An aspartate at the end of a hydrophobic strand stands out in this site on an arginine ABC transporter ATP-binding protein from Pseudomonadota. A 65-residue minibinder sets its helix against that aspartate and pairs its fourth strand with the target's strands. All structures and binding effects here are model predictions, and experiments might show otherwise.

Target: MACPSIDAKSRQINAIRQRVSMVFQRFNLFPHRTALENVMEGPVHVKGESVAQATARAKDLLASVGLAEKTQHYPRQLSGGQQQRVAIARALAMEPEAILFDEPTSALDPELVGEVLSVMRALADKGMTMVVVTHEMDFARSVSDRTLFLDGGRIAEQGPSRDVLTQPKNERVRDFLKRVTHAESLTS

Starting binder: MKIDSIERVDDYKFKVKIGNQEVEFAFLKPKGKSNWFVMMTLRGEDARVFLKALAKALEKKLKEQ

This is the structural model for those sequences.
């Protein structure tokens, strides 16, 4: 009944269909386009925004992810961390209500992980809804509301992150968290 | 991992069924509110497969509207 019944709800439903963006493990940037052009792609060619409007907003978005000086660079001129931040700016340019992150730091050299996580944390602080596939435990502990552990094609455990990440009921989840927590201690 | 169905529960929520289990996802909540931020996997690529299946199922469901 509530789904598509009135103009306001129809607009919210359409916004959901238009407002979910993905950020991929391997960036998925157009290699022969600059950072600025990658961020402008959706706004210009999907949403029909003017080039002038899309350009101005794309510059602001790249600045917000710390890449104000890289707008004219091509992906191959950027580090993996910089490419991922371009990908995040590209996702934001579509003005999403939620962003789905597919292992956004797992392919990065360790020294680059922090800069990507910092951008994601800033989005979380601003209330962006995010579904994140990650093994970055410090990030998960600090920003997530709910955690879902999957094992063998099934949900092994789910619930409030505070409960699941500190007192998991599932034995395999408990073992996994012990291993990850031990590894963090050794690298501190 | 295979999503069996995705159903809209209300203006902002989708219920995703996986066998006899389910999880709710909330999108476009009032500003500053969210139900979840993180998915993890213990074995293989289950969470990544699920995330891609979720994106595909949402796309299909939205086309039906």
């Amino acid at each position: 009944m509530a789904c598509p019944s009135i103009d306001a709800k129809s607009r919210q439903i359409n916004a959901i269909r238009q407002r979910v963006s993905m950020v991929f493990q391997r960036f998925n940037l157009f290699p022969h386009r600059t950072a600025l052009e990658n961020v402008m792609e959706g706004p210009v060619h999907v949403k029909g925004e003017s080039v002038a409007q899309a350009t101005a907003r794309a510059k602001d978005l790249l600045a917000s992810v710390g890449l104000a000086e890289k707008t004219q660079h091509y992906p191959r001129q950027l580090s993996g961390g910089q490419q991922q931040r371009v990908a995040i700016a590209r996702a934001l340019a579509m003005e999403p209500e939620a962003i789905l992150f597919d292992e956004p730091t797992s392919a990065l050299d360790p020294e680059l992980v922090g800069e990507v996580l910092s951008v994601m944390r800033a989005l979380a602080d601003k209330g962006m809804t995010m579904v994140v596939v990650t093994h970055e435990m410090d990030f998960a502990r600090s920003v997530s509301d709910r955690t879902l552990f999957l094992d063998g094609g099934r949900i092994a455990e789910q619930g409030p992150s505070r409960d699941v990440l500190t007192q998991p009921k599932n034995e395999r989840v408990r073992d996994f968290l012990k291993r990850v927590t031990h590894a963090e201690s050794l690298t501190s | 991992m295979k999503i069996d169905s995705i159903e809209r529960v209300d203006d902002y929520k989708f219920k995703v069924k996986i066998g006899n289990q389910e999880v709710e996802f909330a999108f476009l909540k009032p500003k500053g509110k969210s139900n979840w931020f993180v998915m993890m996997t213990l074995r293989g690529e289950d969470a990544r497969v699920f995330l891609k299946a979720l994106a595909k199922a949402l796309e299909k469901k939205l086309k039906e509207q």

## Variant 1: K52E

Q: The binder's helical K52 grazes that aspartate, target D102. Is K52E predicted to improve binding?

A: No, predicted binding is worse. E52 rests against target M22, and binder R48 loses its hydrogen bond to target Q25. Placing a negative charge near D102 probably outweighs the contacts gained elsewhere. The starting design remains the running best.

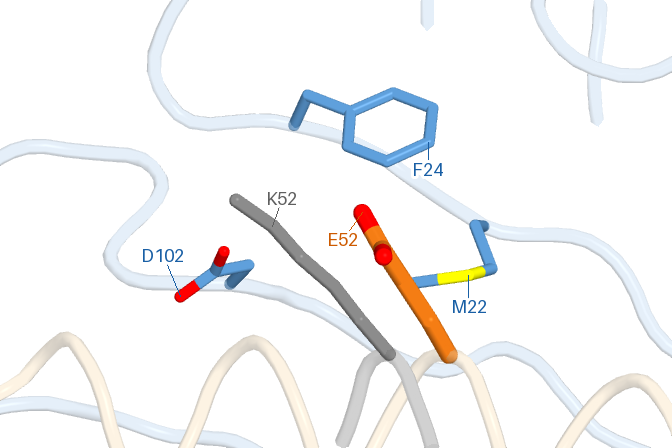
K52E, with the old side chain gray, the new one orange, and target M22, F24 and D102 blue. Each close-up shows one of several predicted models, with close polar atoms joined by dashes; a bond that most other predictions lack is treated as absent in the text.

## Variant 2: V23H

Q: V23, in the binder's third strand, lies against target I155. Would the modelled binder bind better or worse after V23H?

A: Far worse in the prediction. The variant has no reliable placement, so its contacts are unknown. A larger, polar histidine may fit poorly against the nonpolar isoleucine.

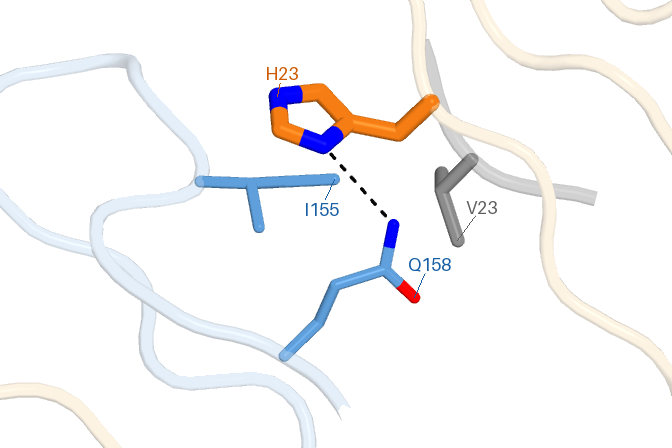
V23H with target I155 and Q158.

## Variant 3: F25Y

Q: On the same strand, binder F25 contacts target V131. Does F25Y hurt predicted binding?

A: Yes, it hurts predicted binding badly, and no trustworthy pose emerges. Tyrosine adds only a hydroxyl, which suggests that this spot lacks the room or the hydrogen-bonding partner for one.

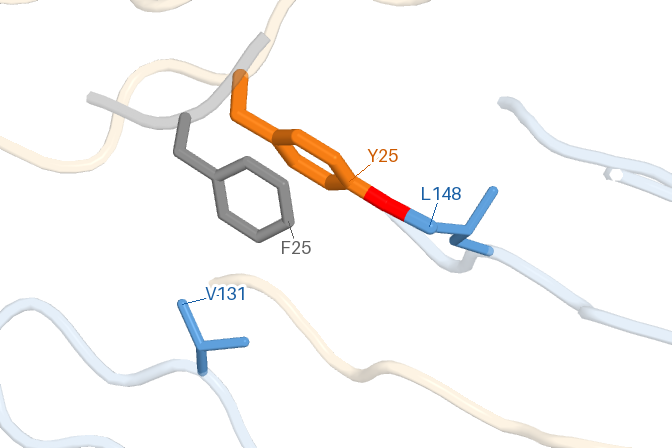
F25Y with target V131 and L148.

## Variant 4: F25Q

Q: F25Q replaces the binder's ring at target V131 with an amide. Would it be expected to mature affinity?

A: No, it erodes predicted affinity. The glutamine leaves V131 and hydrogen-bonds to target R146. That bond apparently cannot make up for the lost hydrophobic contact.

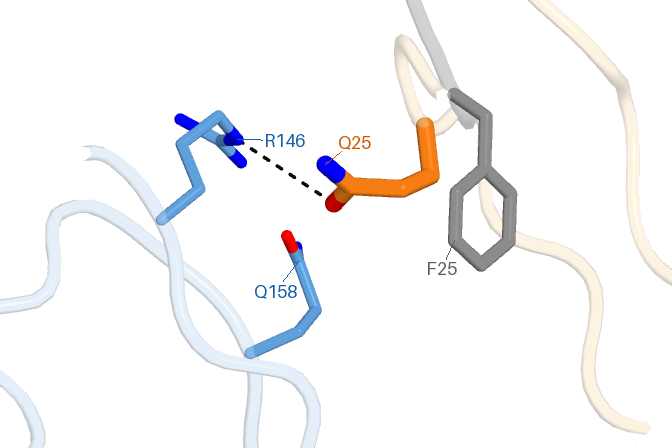
F25Q with target R146 and Q158, the old binder laid onto the new pose.

## Variant 5: F25L

Q: F25L keeps the binder position facing target V131 nonpolar. Does it damage modelled binding?

A: It does; modelled binding suffers. Leucine finds no lasting contact with the target, and binder M1 loses target R154. Together, the substitutions at position 25 suggest that both phenylalanine's reach and its nonpolar tip matter.

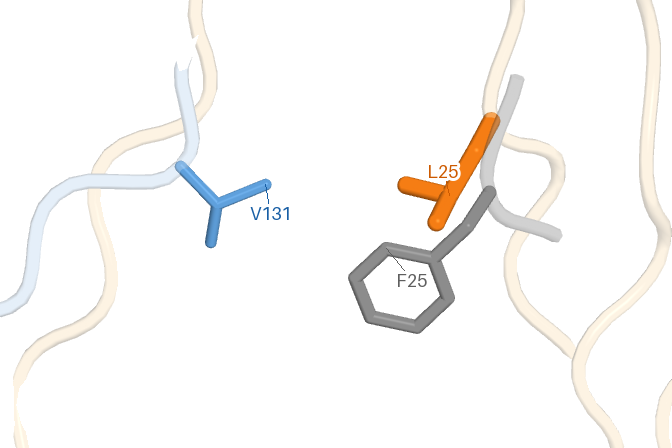
F25L with target V131.

## Variant 6: F27V

Q: F27, in a binder loop, leans on target A98. Does F27V improve computed binding?

A: No, it makes computed binding worse, and the binder's placement becomes uncertain. A plausible reason is that valine is too short to reach the small alanine.

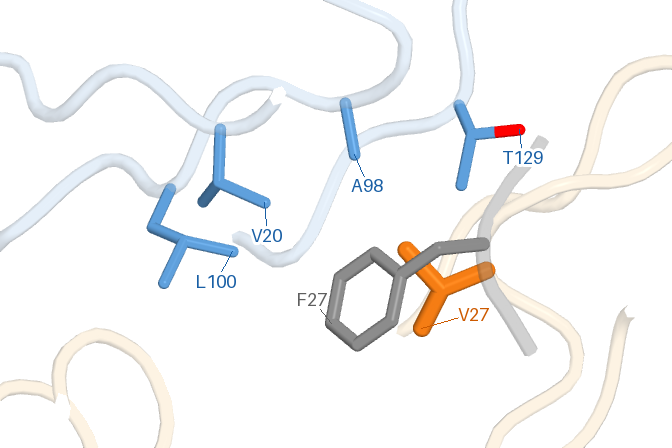
F27V with target V20, A98, L100 and T129.

## Variant 7: L54A

Q: L54, in the binder's helix, only brushes target L100. Should the binder bind better or worse after L54A?

A: Far worse, as predicted, with no dependable pose. So light a contact does not explain the loss. The leucine may instead support the binder's own core and hold the helix in place.

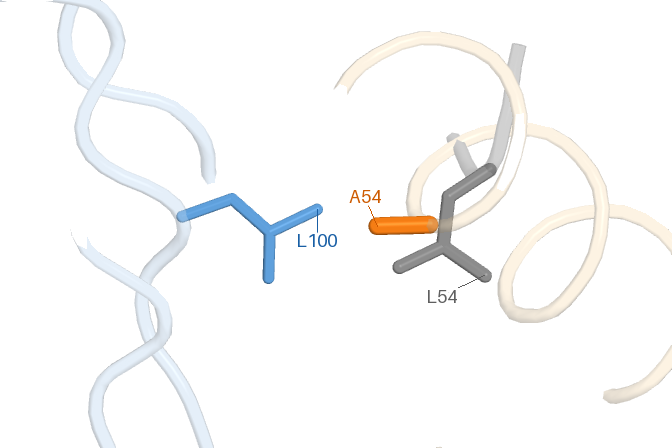
L54A with target L100, the variant laid onto the earlier design's pose.

## Variant 8: L28K

Q: The binder's loop residue L28 sits against target E97. Does L28K hurt predicted binding?

A: No, it helps predicted binding, and L28K is carried forward in the running best. K28 just skims target T129 and forms no salt bridge with E97, so its contacts leave the gain unexplained. A charged side chain may suit this edge of the interface better than a greasy one.

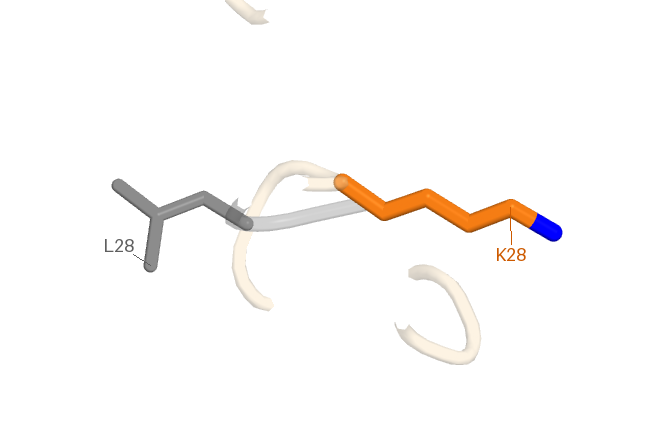
L28K, the old binder laid onto the new pose, with no target residue close enough to draw.

## Variant 9: W36V

Q: In the running best, W36 of the binder's fourth strand now lies among target M120, A124, M130, V132, F139, V143 and S144, and its backbone hydrogen-bonds to target D145 and R146. Would W36V count as affinity-maturing in the model?

A: Yes, predicted affinity rises greatly, and W36V joins L28K in the running best. Valine keeps the backbone bonds and the contacts with V143 and S144. Binder V38 gains target F139, binder L58 reaches target V20, and binder K52 forms a salt bridge with target D102, although binder L54 and E59 lose contacts. Tryptophan touches more of the target, but the smaller, strand-favoring valine probably lets the whole binder seat better.

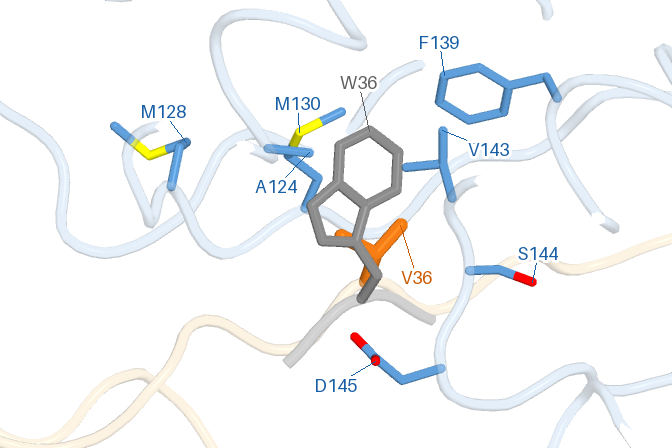
W36V with target A124, M128, M130, F139, V143, S144 and D145.

## Variant 10: D46W

Q: The binder's helical D46 touches target L150 and hydrogen-bonds to the backbone of target G152 and G153. Does D46W damage computed binding?

A: It doesn't; computed binding is stable. Tryptophan gives up the hydrogen bonds and spreads across target L150, D151, G152 and G153. The broader contact seems to offset the loss, but the mutation is not kept.

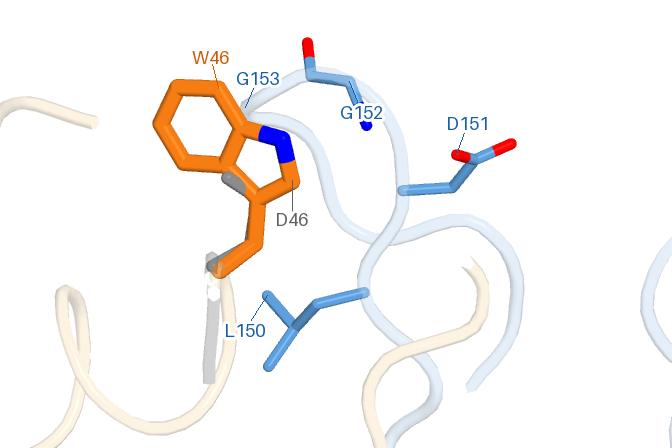
D46W with target L150, D151, G152 and G153.

## Variant 11: R43S

Q: R43, in a binder loop, forms a salt bridge with target D151 while lying near target R172. Is R43S predicted to improve binding?

A: No, the prediction is roughly neutral, and R43 stays. Serine makes only faint contact with either residue. Removing an attraction and a like-charge repulsion together may leave little net change.

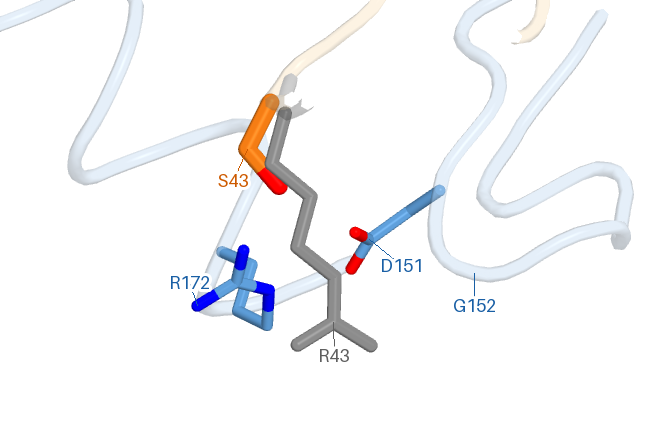
R43S with target D151, G152 and R172.

## Variant 12: M39W

Q: M39, in the binder's fourth strand, nestles against target V131, V133 and L148 and pairs its backbone with target V132 and T134. Would modelled binding be better or worse after M39W?

A: Modelled binding is worse. Tryptophan keeps the same partners, but binder I18, Q21 and L58 lose contact with target I155, R154 and V20, respectively. Despite some gains elsewhere, the bulky ring probably pushes other parts of the binder out of position.

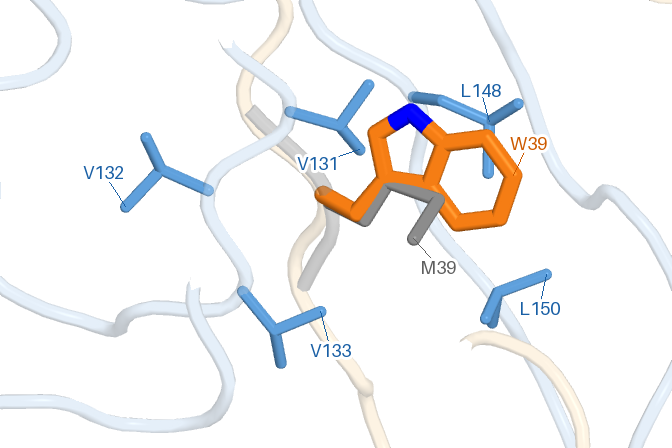
M39W with target V131, V132, V133, L148 and L150.

## Variant 13: D46L

Q: D46L removes the binder carboxylate that hydrogen-bonds to target G152 and G153. Does it hurt predicted binding?

A: Yes, predicted binding weakens. Leucine touches target L150, D151 and G153, and although new contacts appear elsewhere, binder M39 loses its backbone bond to target T134. Leucine may cover too little of the loop to repay the lost hydrogen bonds as tryptophan seems to.

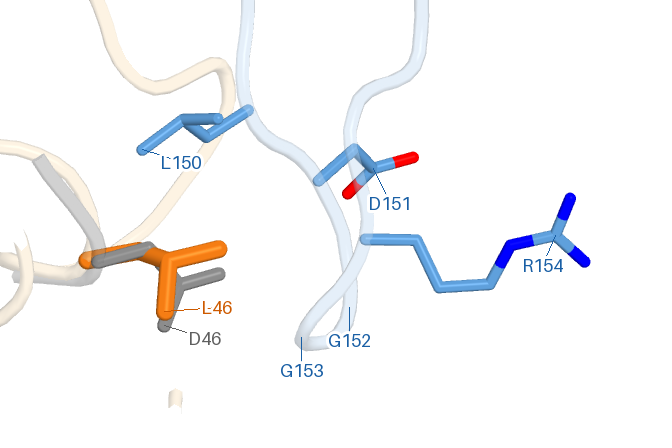
D46L with target L150, D151, G152, G153 and R154.

## Variant 14: K28R

Q: The binder's loop residue K28 lightly touches target T129. Would K28R be expected to mature affinity?

A: No, predicted affinity stays flat, and K28 remains. Arginine grazes target G127 and T129, while binder V38 gains target T134. This fits a peripheral position where either long, positive side chain serves.

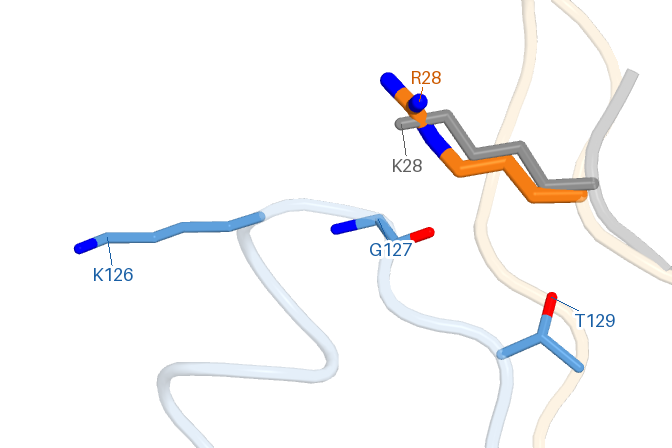
K28R with target K126, G127 and T129.

## Variant 15: M39F

Q: M39F puts a phenyl ring where the binder's methionine meets target V131, V133 and L148. Does it damage modelled binding?

A: It does; modelled binding suffers. Phenylalanine retains those neighbors and the backbone pairing, but binder L58 again loses target V20. Both aromatic substitutions suggest that a flexible chain fits this space better than a rigid ring.

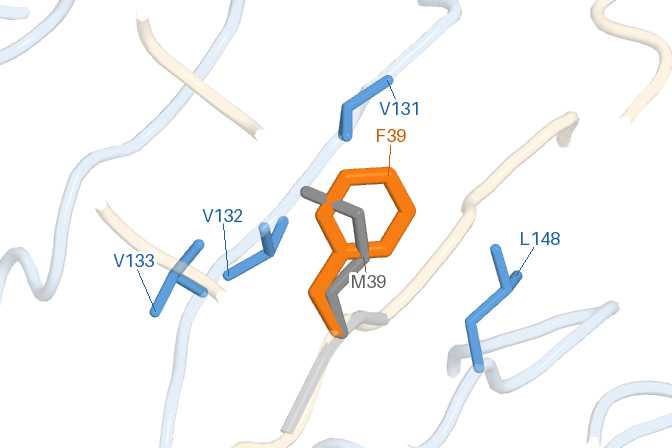
M39F with target V131, V132, V133 and L148.

## What the target wants

The best design overall is variant 9, which carries L28K and W36V. It is predicted to bind far better than the start, with a confidently modelled interface.

Final binder: MKIDSIERVDDYKFKVKIGNQEVEFAFKKPKGKSNVFVMMTLRGEDARVFLKALAKALEKKLKEQ

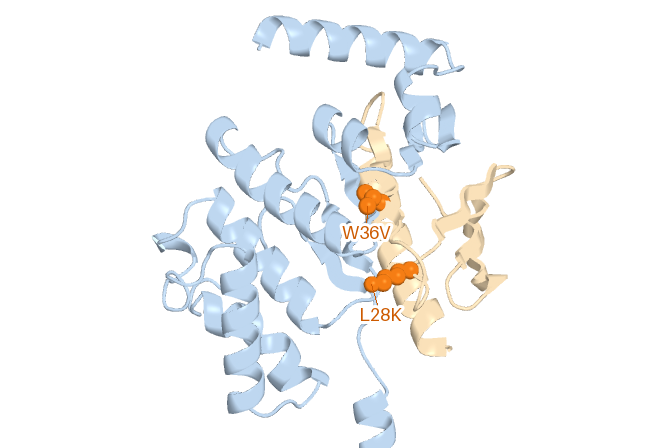
The final complex, with the target pale blue, the binder pale orange, and the L28K and W36V side chains as orange spheres.

The predictions favor a binder whose residues 35 to 42 pair their backbone with two target segments, M130 to T134 and D145 to L150. Along that binder strand, they prefer compact valine at 36 and flexible methionine at 39. Binder V38, M40 and L42 add hydrophobic contacts, though none is varied here.

Around the strand, the predictions favor nonpolar binder residues: valine at 23 against target I155, phenylalanines at 25 and 27 against target V131 and A98, and leucine at 54 in the helix. Binder R48 and K52 supply positive charge beside target D102. Binder position 28 takes lysine or arginine, 43 takes arginine or serine, and 46 takes either a hydrogen-bonding aspartate or a broad tryptophan.

In the binder, the predictions argue against tryptophan at 36, aromatic rings at 39, glutamate at 52, leucine at 46, added polarity at 23 or 25, and smaller side chains at 25, 27 or 54.